# Mutating a minibinder against ribosomal protein bL17

The target is bL17, a protein of the large ribosomal subunit, here from an unclassified bacterium.

Target sequence: MRHRKANKKLGRPTDQRIALLKNQVTQLLLHGKITTTEAKARATKRLAEKTITIARAGDLHAKRQAREVVNNADAFKKLFAEIAPRFKDRPGGYVRMVKLPPRRGDATPMAMIMLAED

Starting binder, 68 residues: DMYELVRLMEDIADRIRAFIRENPELSEAERKGLKQLINRGKDVVEKVADANAKYLKAKRKKLLGGDQ

The two are predicted to dock like this:
């Protein structure tokens, strides 16, 4: 949650990480799946599920809150028109995570996250 | 290889989705059953992936120093 302070230095690791996660949520919503490091996948899954839960309300308040995470117009439309209605009758479990072997080169743990099927 | 398993799962899911799309006469119950089949497949792959990750972690720990 952002503080009221208007001017933050761009380039703080936390701000860059948040921007990365928002971009990954956008890609998840657009394409239904993404592959990334396990740590980023866990964070993106949590943010995506929170965002989908908010979007299920479908009202103006929900749209304003979701816009803070999803600023891509196509992803935003898909979230409210297709994805959130898909899960209307579900209490949770909107994003699945599959652990993958470490990638070649740096042995970083990997995972794929994907939207659950309705 | 887990990467191949995940690819196979997604290929199968895509084929089921195509079948649903190509058969508009399917009842709501039939559509739901096919979509649930996709979800069951993803459940299985997720559990296999978790078991494989635990196995590899335990194997690496034993190789590096054991847990005696």

The target site is a patch of strands bearing Lys33, Arg96, Val98, Lys99, Leu100, Met112 and Met114, bordered by loops holding Pro101 and the acidic pair Glu117 and Asp118. The binder lays two helices against it.

All structures and effects here are computed, and none has been confirmed by experiment. Each step makes one mutation in the template, the best binder so far, and is carried forward only if it improves on that template. Residues belong to the binder unless marked as the target's.

## Step 1: Glu10 to Leu

The Glu10 to Leu mutant should bind about as well as the template. On helix 1, Glu10 packs against target Lys33 and forms a salt bridge with it. Leucine gives up the bridge but keeps the packing and also reaches target Met112, so nonpolar contact may offset the lost charge pair. Elsewhere, Leu56 meets target Pro101 and Lys35 stops packing on target Glu117.

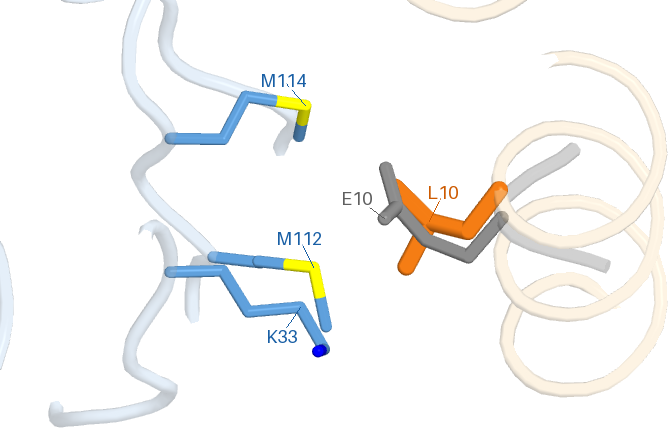
Glu10 to Leu near target Lys33, Met112 and Met114, with the old side chain gray, the new one orange and target residues blue. Dashes in these pictures mark polar contacts in a single prediction; a bond that most other predictions lack is treated as absent in the text.

## Step 2: Glu46 to Leu

Introducing Glu46 to Leu is predicted to lower binding sharply. Glu46, on helix 2, forms a salt bridge with target Arg96, which leucine cannot do. The mutant has no reliable docked structure, so the lost bridge is only a likely cause.

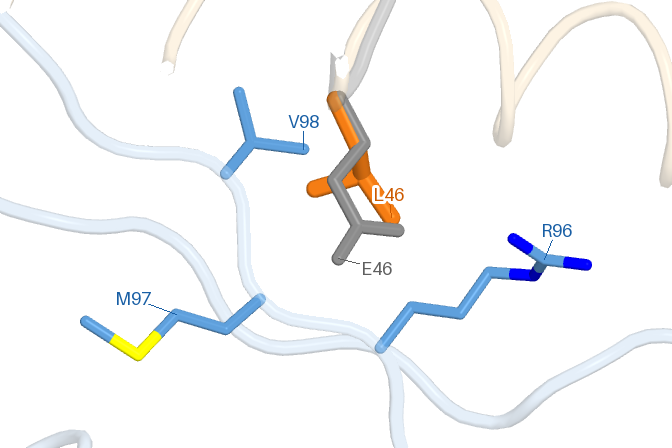
Glu46 to Leu, laid onto the template's pose, with target Arg96, Met97 and Val98.

## Step 3: Glu46 to Asp

Bottom line on Glu46 to Asp: much poorer predicted binding. Aspartate keeps the negative charge but is one methylene shorter, and again the binder cannot be placed with confidence. Pairing with target Arg96 seems to require reach as well as charge.

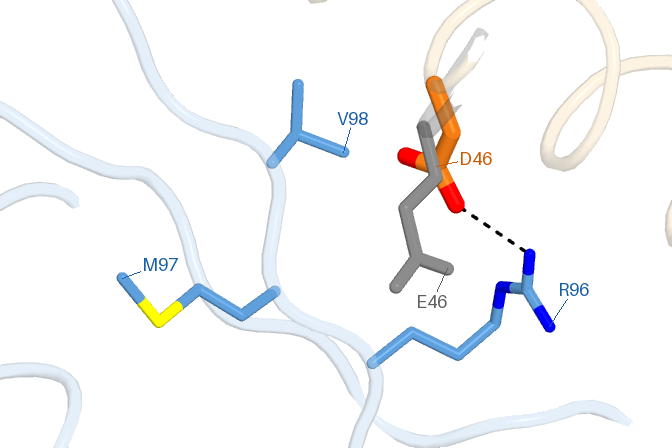
Glu46 to Asp beside target Arg96, Met97 and Val98.

## Step 4: Tyr3 to Ala

The Tyr3 to Ala mutant should bind far less avidly than the template. Near the start of helix 1, Tyr3 rests on target Leu100 and Pro101 and hydrogen-bonds to that proline's backbone. Alanine removes both ring and hydroxyl, and no dependable pose emerges, suggesting that tyrosine anchors this end of the interface.

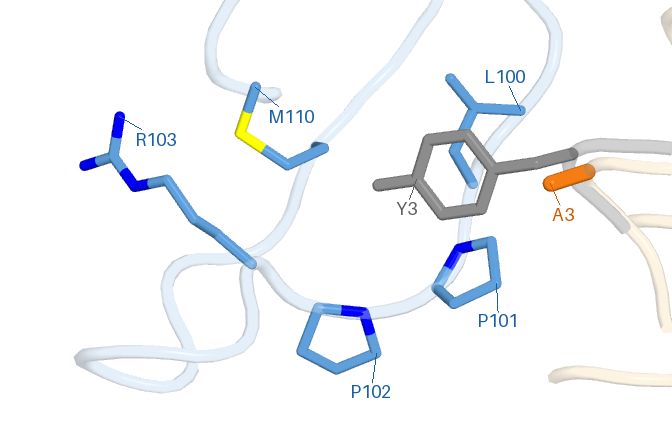
Tyr3 to Ala with target Leu100, Pro101, Pro102, Arg103 and Met110.

## Step 5: Met2 to Ile

Introducing Met2 to Ile is expected to leave binding essentially intact. Met2 lies against target Pro101, and isoleucine keeps that contact while adding target Leu100. Either hydrophobic side chain appears adequate, and the extra contact brings no clear gain.

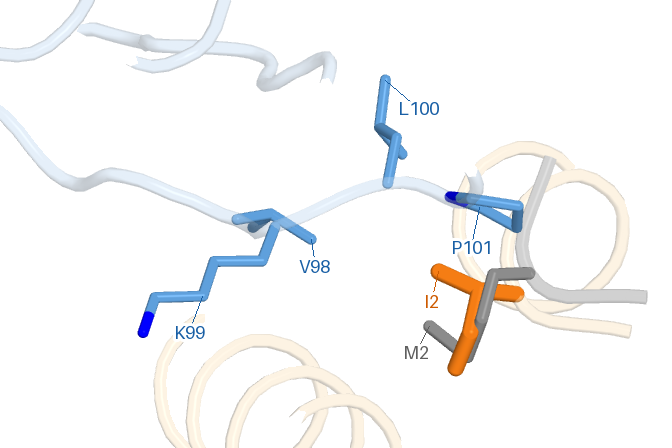
Met2 to Ile beside target Val98, Lys99, Leu100 and Pro101.

## Step 6: Asp43 to Gln

Bottom line on Asp43 to Gln: poorer predicted binding. Asp43 sits about a helical turn from Glu46 and also forms a salt bridge with target Arg96. Glutamine is polar but neutral, and the mutant's placement is uncertain. The arginine probably favors having both acids nearby.

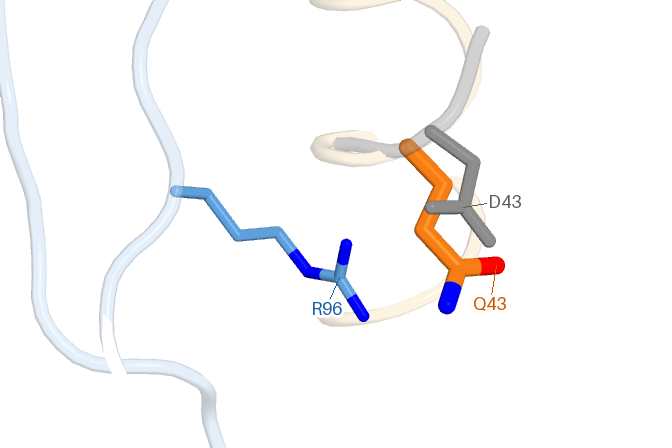
Asp43 to Gln next to target Arg96.

## Step 7: Tyr55 to Arg

The Tyr55 to Arg mutant should bind more avidly than the template. Neither side chain at this helix 2 position makes steady contact with the target. Farther along the interface, Asn39 trades a hydrogen bond to the backbone of target Glu117 for one to target Arg96. The benefit may be indirect, as the contacts do not explain how it arises. The Arg55 design becomes the template.

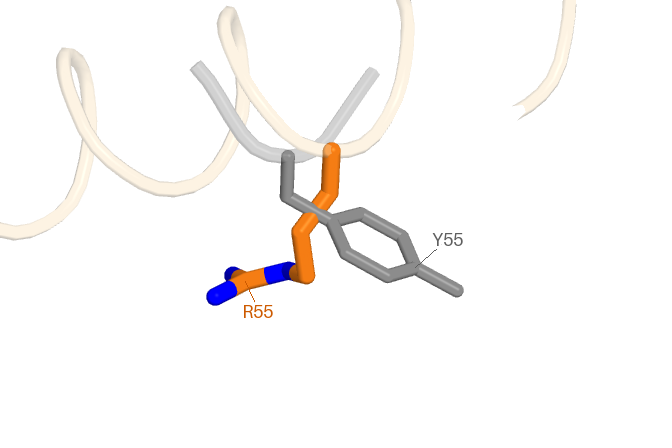
Tyr55 to Arg, with no target residue close enough to draw.

## Step 8: Arg17 to Asn

Introducing Arg17 to Asn is predicted to raise binding. On helix 1, the salt bridge from Arg17 to target Glu117 gives way to a hydrogen bond from asparagine. Lys35 and Lys42 now form salt bridges with that glutamate, and Glu10 gains packing on target Met112. The smaller, neutral residue may free the glutamate for the lysines. Asn17 joins Arg55 in the template.

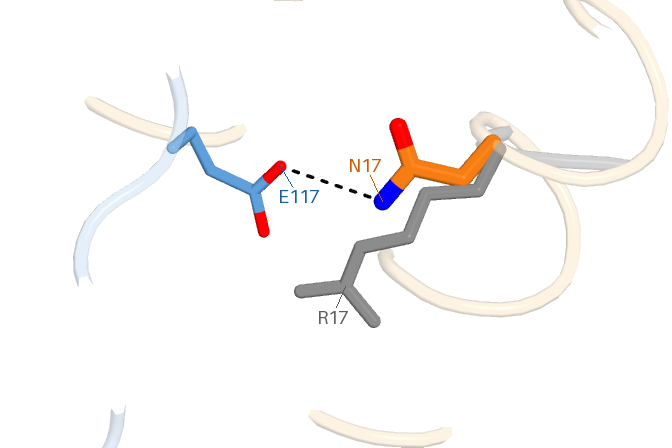
Arg17 to Asn facing target Glu117.

## Step 9: Asn52 to Tyr

Bottom line on Asn52 to Tyr: much poorer predicted binding. Asn52, on helix 2, only grazes target Pro101. Aromatic rings often stack well on proline, but this mutant yields no trustworthy complex. The ring may be too bulky here, though the contacts cannot settle that.

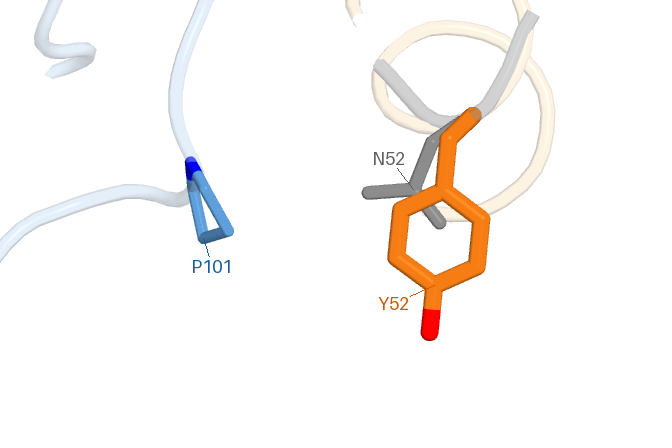
Asn52 to Tyr, laid onto the template's pose, near target Pro101.

## Step 10: Asn39 to Lys

The Asn39 to Lys mutant should bind far less avidly than the template. Asn39, on helix 2, hydrogen-bonds to target Arg96 and packs against target Glu117. Lysine could in principle pair with the glutamate, but no convincing pose results. Plausibly it disrupts the hydrogen bonding and puts positive charge too near the arginine.

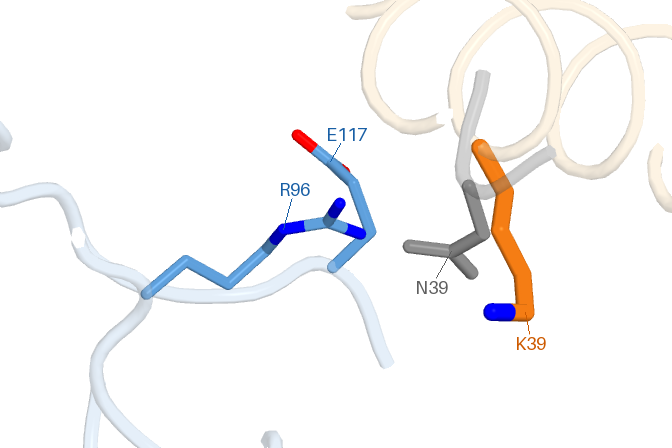
Asn39 to Lys with target Arg96 and Glu117.

## Step 11: Ile38 to Tyr

Introducing Ile38 to Tyr is expected to lower binding greatly. Ile38, on helix 2, packs against target Glu117, whose side chain has a nonpolar stretch before its charged tip. With tyrosine the binding geometry is unresolved, and the larger ring may fit this space poorly.

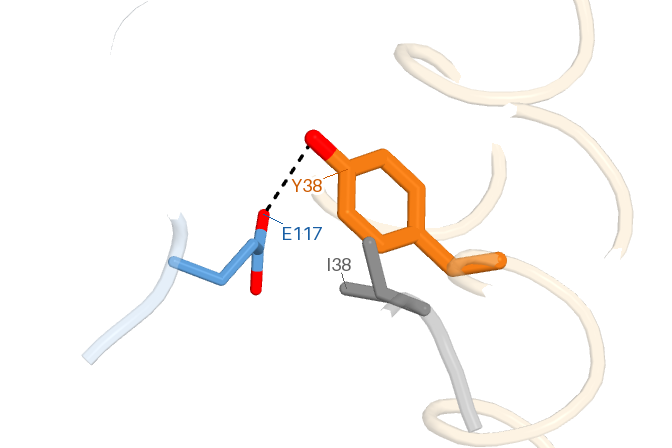
Ile38 to Tyr beside target Glu117.

## Step 12: Ile38 to Thr

Bottom line on Ile38 to Thr: much poorer predicted binding. Threonine is branched like isoleucine but smaller and more polar, and it too gives no reliable pose. Together with the tyrosine result, this suggests that packing on target Glu117 needs a medium-sized, nonpolar side chain.

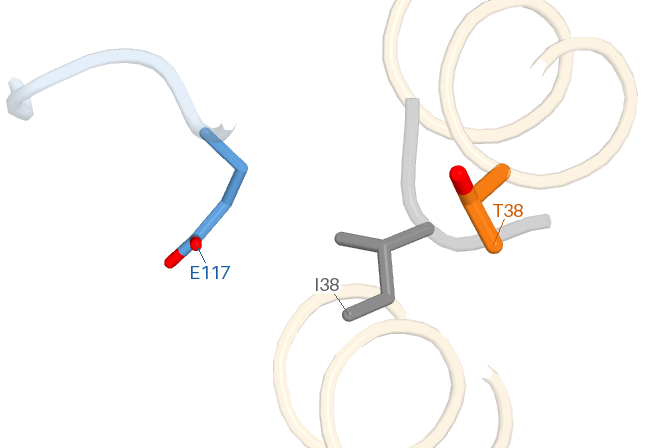
Ile38 to Thr beside target Glu117.

## Step 13: Tyr3 to Arg

The Tyr3 to Arg mutant should bind less avidly than the template. Arginine still lies against target Leu100 but loses both the packing and the backbone hydrogen bond at target Pro101. Although Glu46 gains packing on target Arg96, Val6, Asn39 and Lys42 stop packing on target Leu100, Glu117 and Met114, respectively. A long, flexible chain appears to replace the ring only in part.

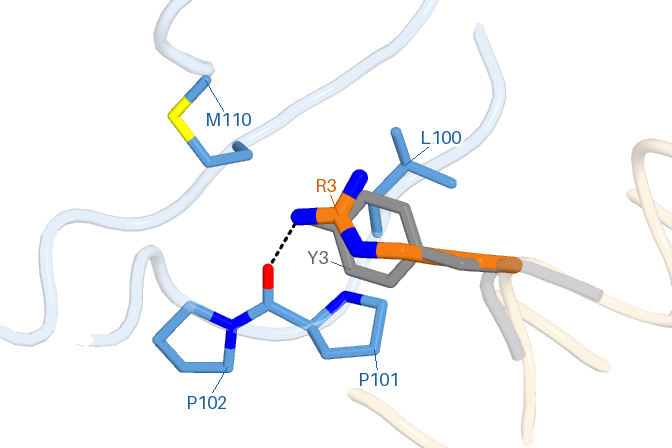
Tyr3 to Arg with target Leu100, Pro101, Pro102 and Met110.

## Step 14: Tyr3 to Ile

Introducing Tyr3 to Ile is predicted to lower binding steeply. Isoleucine keeps contact with target Pro101 but loses target Leu100 and the hydrogen bond, while Lys42 comes away from target Met114. Hydrophobicity alone seems insufficient: of the residues tried here, only tyrosine spans both the leucine and the proline.

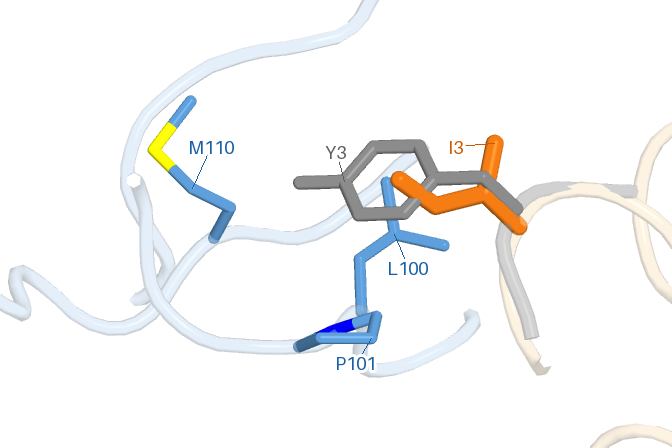
Tyr3 to Ile with target Leu100, Pro101 and Met110.

## Step 15: Glu46 to Asp

Bottom line on Glu46 to Asp, now alongside Arg55 and Asn17: much poorer predicted binding. As in step 3, shortening this partner of target Arg96 leaves no credible docked structure. The apparent need for glutamate's length holds in both backgrounds.

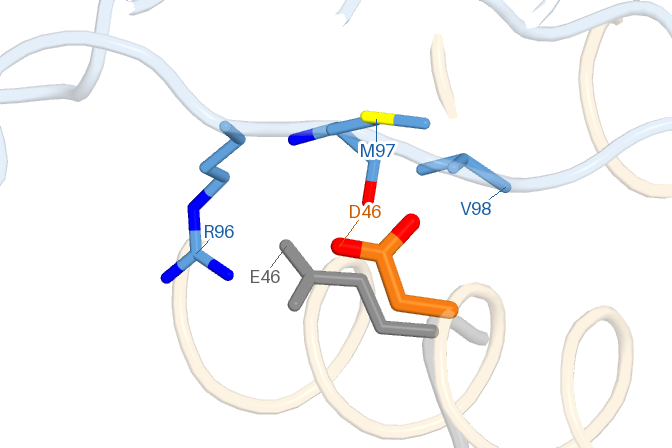
Glu46 to Asp, laid onto the template's pose, with target Arg96, Met97 and Val98.

## Step 16: Lys42 to Trp

The Lys42 to Trp mutant should bind more avidly than the template. Lys42, on helix 2, packs on target Arg96 and Met114 and forms a salt bridge with target Glu117. Tryptophan forfeits the bridge but keeps the packing and extends it to target Val98 and Met112.

Helix 1 gives up some contacts: Tyr3 loses its hydrogen bond, Val6 leaves target Leu100, and Glu10 leaves target Met112. Covering the largely nonpolar strand surface with a broad ring probably outweighs these losses. Trp42 enters the template.

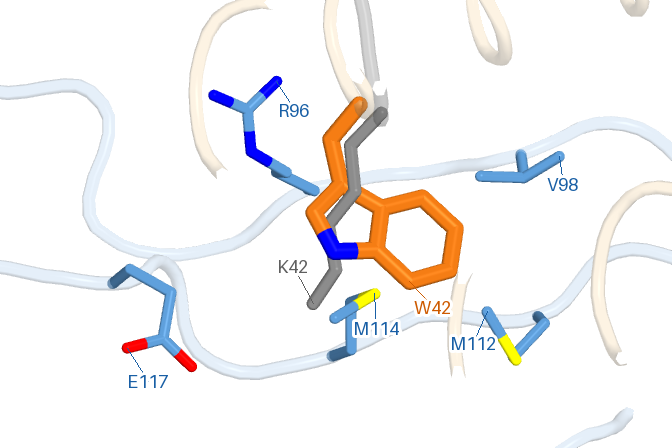
Lys42 to Trp among target Arg96, Val98, Met112, Met114 and Glu117.

## Step 17: Asn17 to Arg

Introducing Asn17 to Arg is expected to leave binding about the same. With Trp42 present, Asn17 only brushes target Glu117. Arginine restores the original salt bridge and Asn39 regains its bond to that glutamate's backbone, but Lys35 loses its own bridge there. The exchange looks even, so asparagine's advantage in step 8 may have depended on Lys42. The template keeps Asn17.

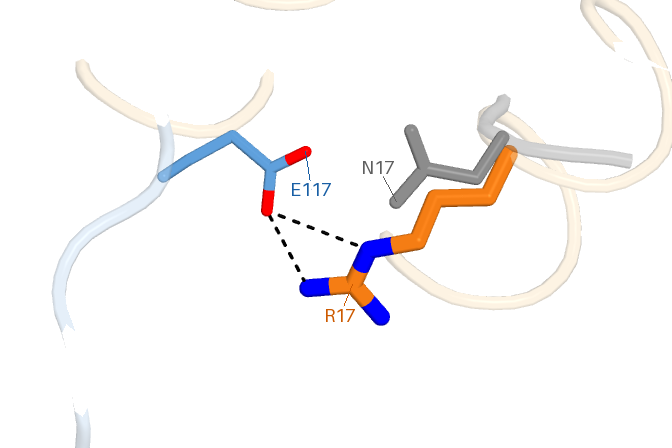
Asn17 to Arg facing target Glu117.

## Step 18: Ile38 to Tyr

Bottom line on Ile38 to Tyr, this time with Trp42 present: poorer predicted binding. The drop is milder than in step 11, and tyrosine does pack on target Glu117. Tyr3 recovers its hydrogen bond, and Val45 and Ala49 contact target Val98. However, Lys35 loses its salt bridge to target Glu117 and Asn39 a hydrogen bond to target Arg96. The ring may disturb these polar neighbors.

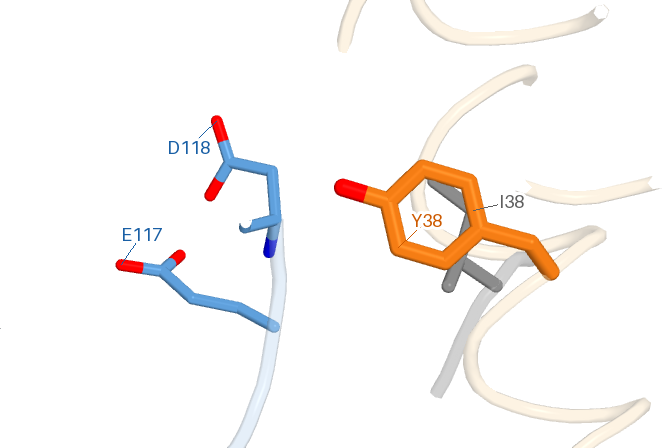
Ile38 to Tyr near target Glu117 and Asp118.

## The resulting design

The best design is the template from step 16, carrying Tyr55 to Arg, Arg17 to Asn and Lys42 to Trp. Its modelled interface is confident, and it is predicted to bind far better than the starting binder.

Final sequence: DMYELVRLMEDIADRINAFIRENPELSEAERKGLKQLINRGWDVVEKVADANAKRLKAKRKKLLGGDQ

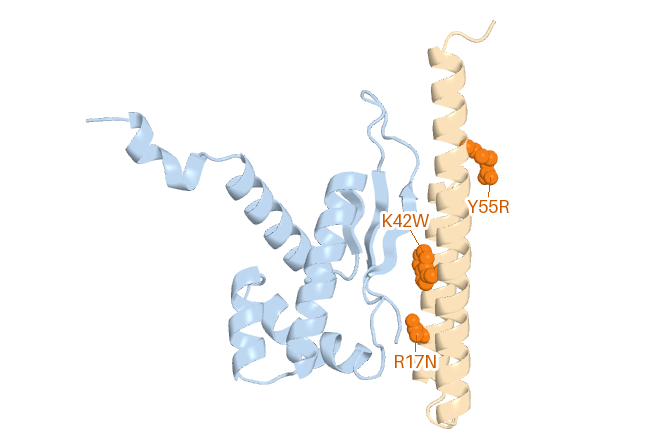
The whole final complex, with the target pale blue, the binder pale orange and side chains that differ from the start as orange spheres.

## What this target wants from a binder

The predictions favor a broad aromatic ring at position 42, where tryptophan covers target Arg96, Val98, Met112 and Met114. Around target Arg96 they favor two acids, Asp43 and the longer Glu46, with neutral Asn39 supplying hydrogen bonds.

At one end of the site, Tyr3 is preferred for spanning target Leu100 and Pro101, and its hydrogen bond appears dispensable. At the other, nonpolar Ile38 suits the flank of target Glu117. Lys35 pairs with target Glu117 and Asp118, and Asp50 with target Lys99, though neither binder position was mutated.

There is more latitude at position 2 (Met or Ile), position 10 (Glu or Leu) and, once Trp42 is present, position 17 (Asn or Arg). Arg55 is favored without any steady contact of its own.

The predictions argue against neutralizing either acid beside target Arg96, shortening Glu46, placing lysine at 39, removing the ring at 3, or adding one at 52. At 38, they disfavor both a bulkier ring and a smaller polar side chain.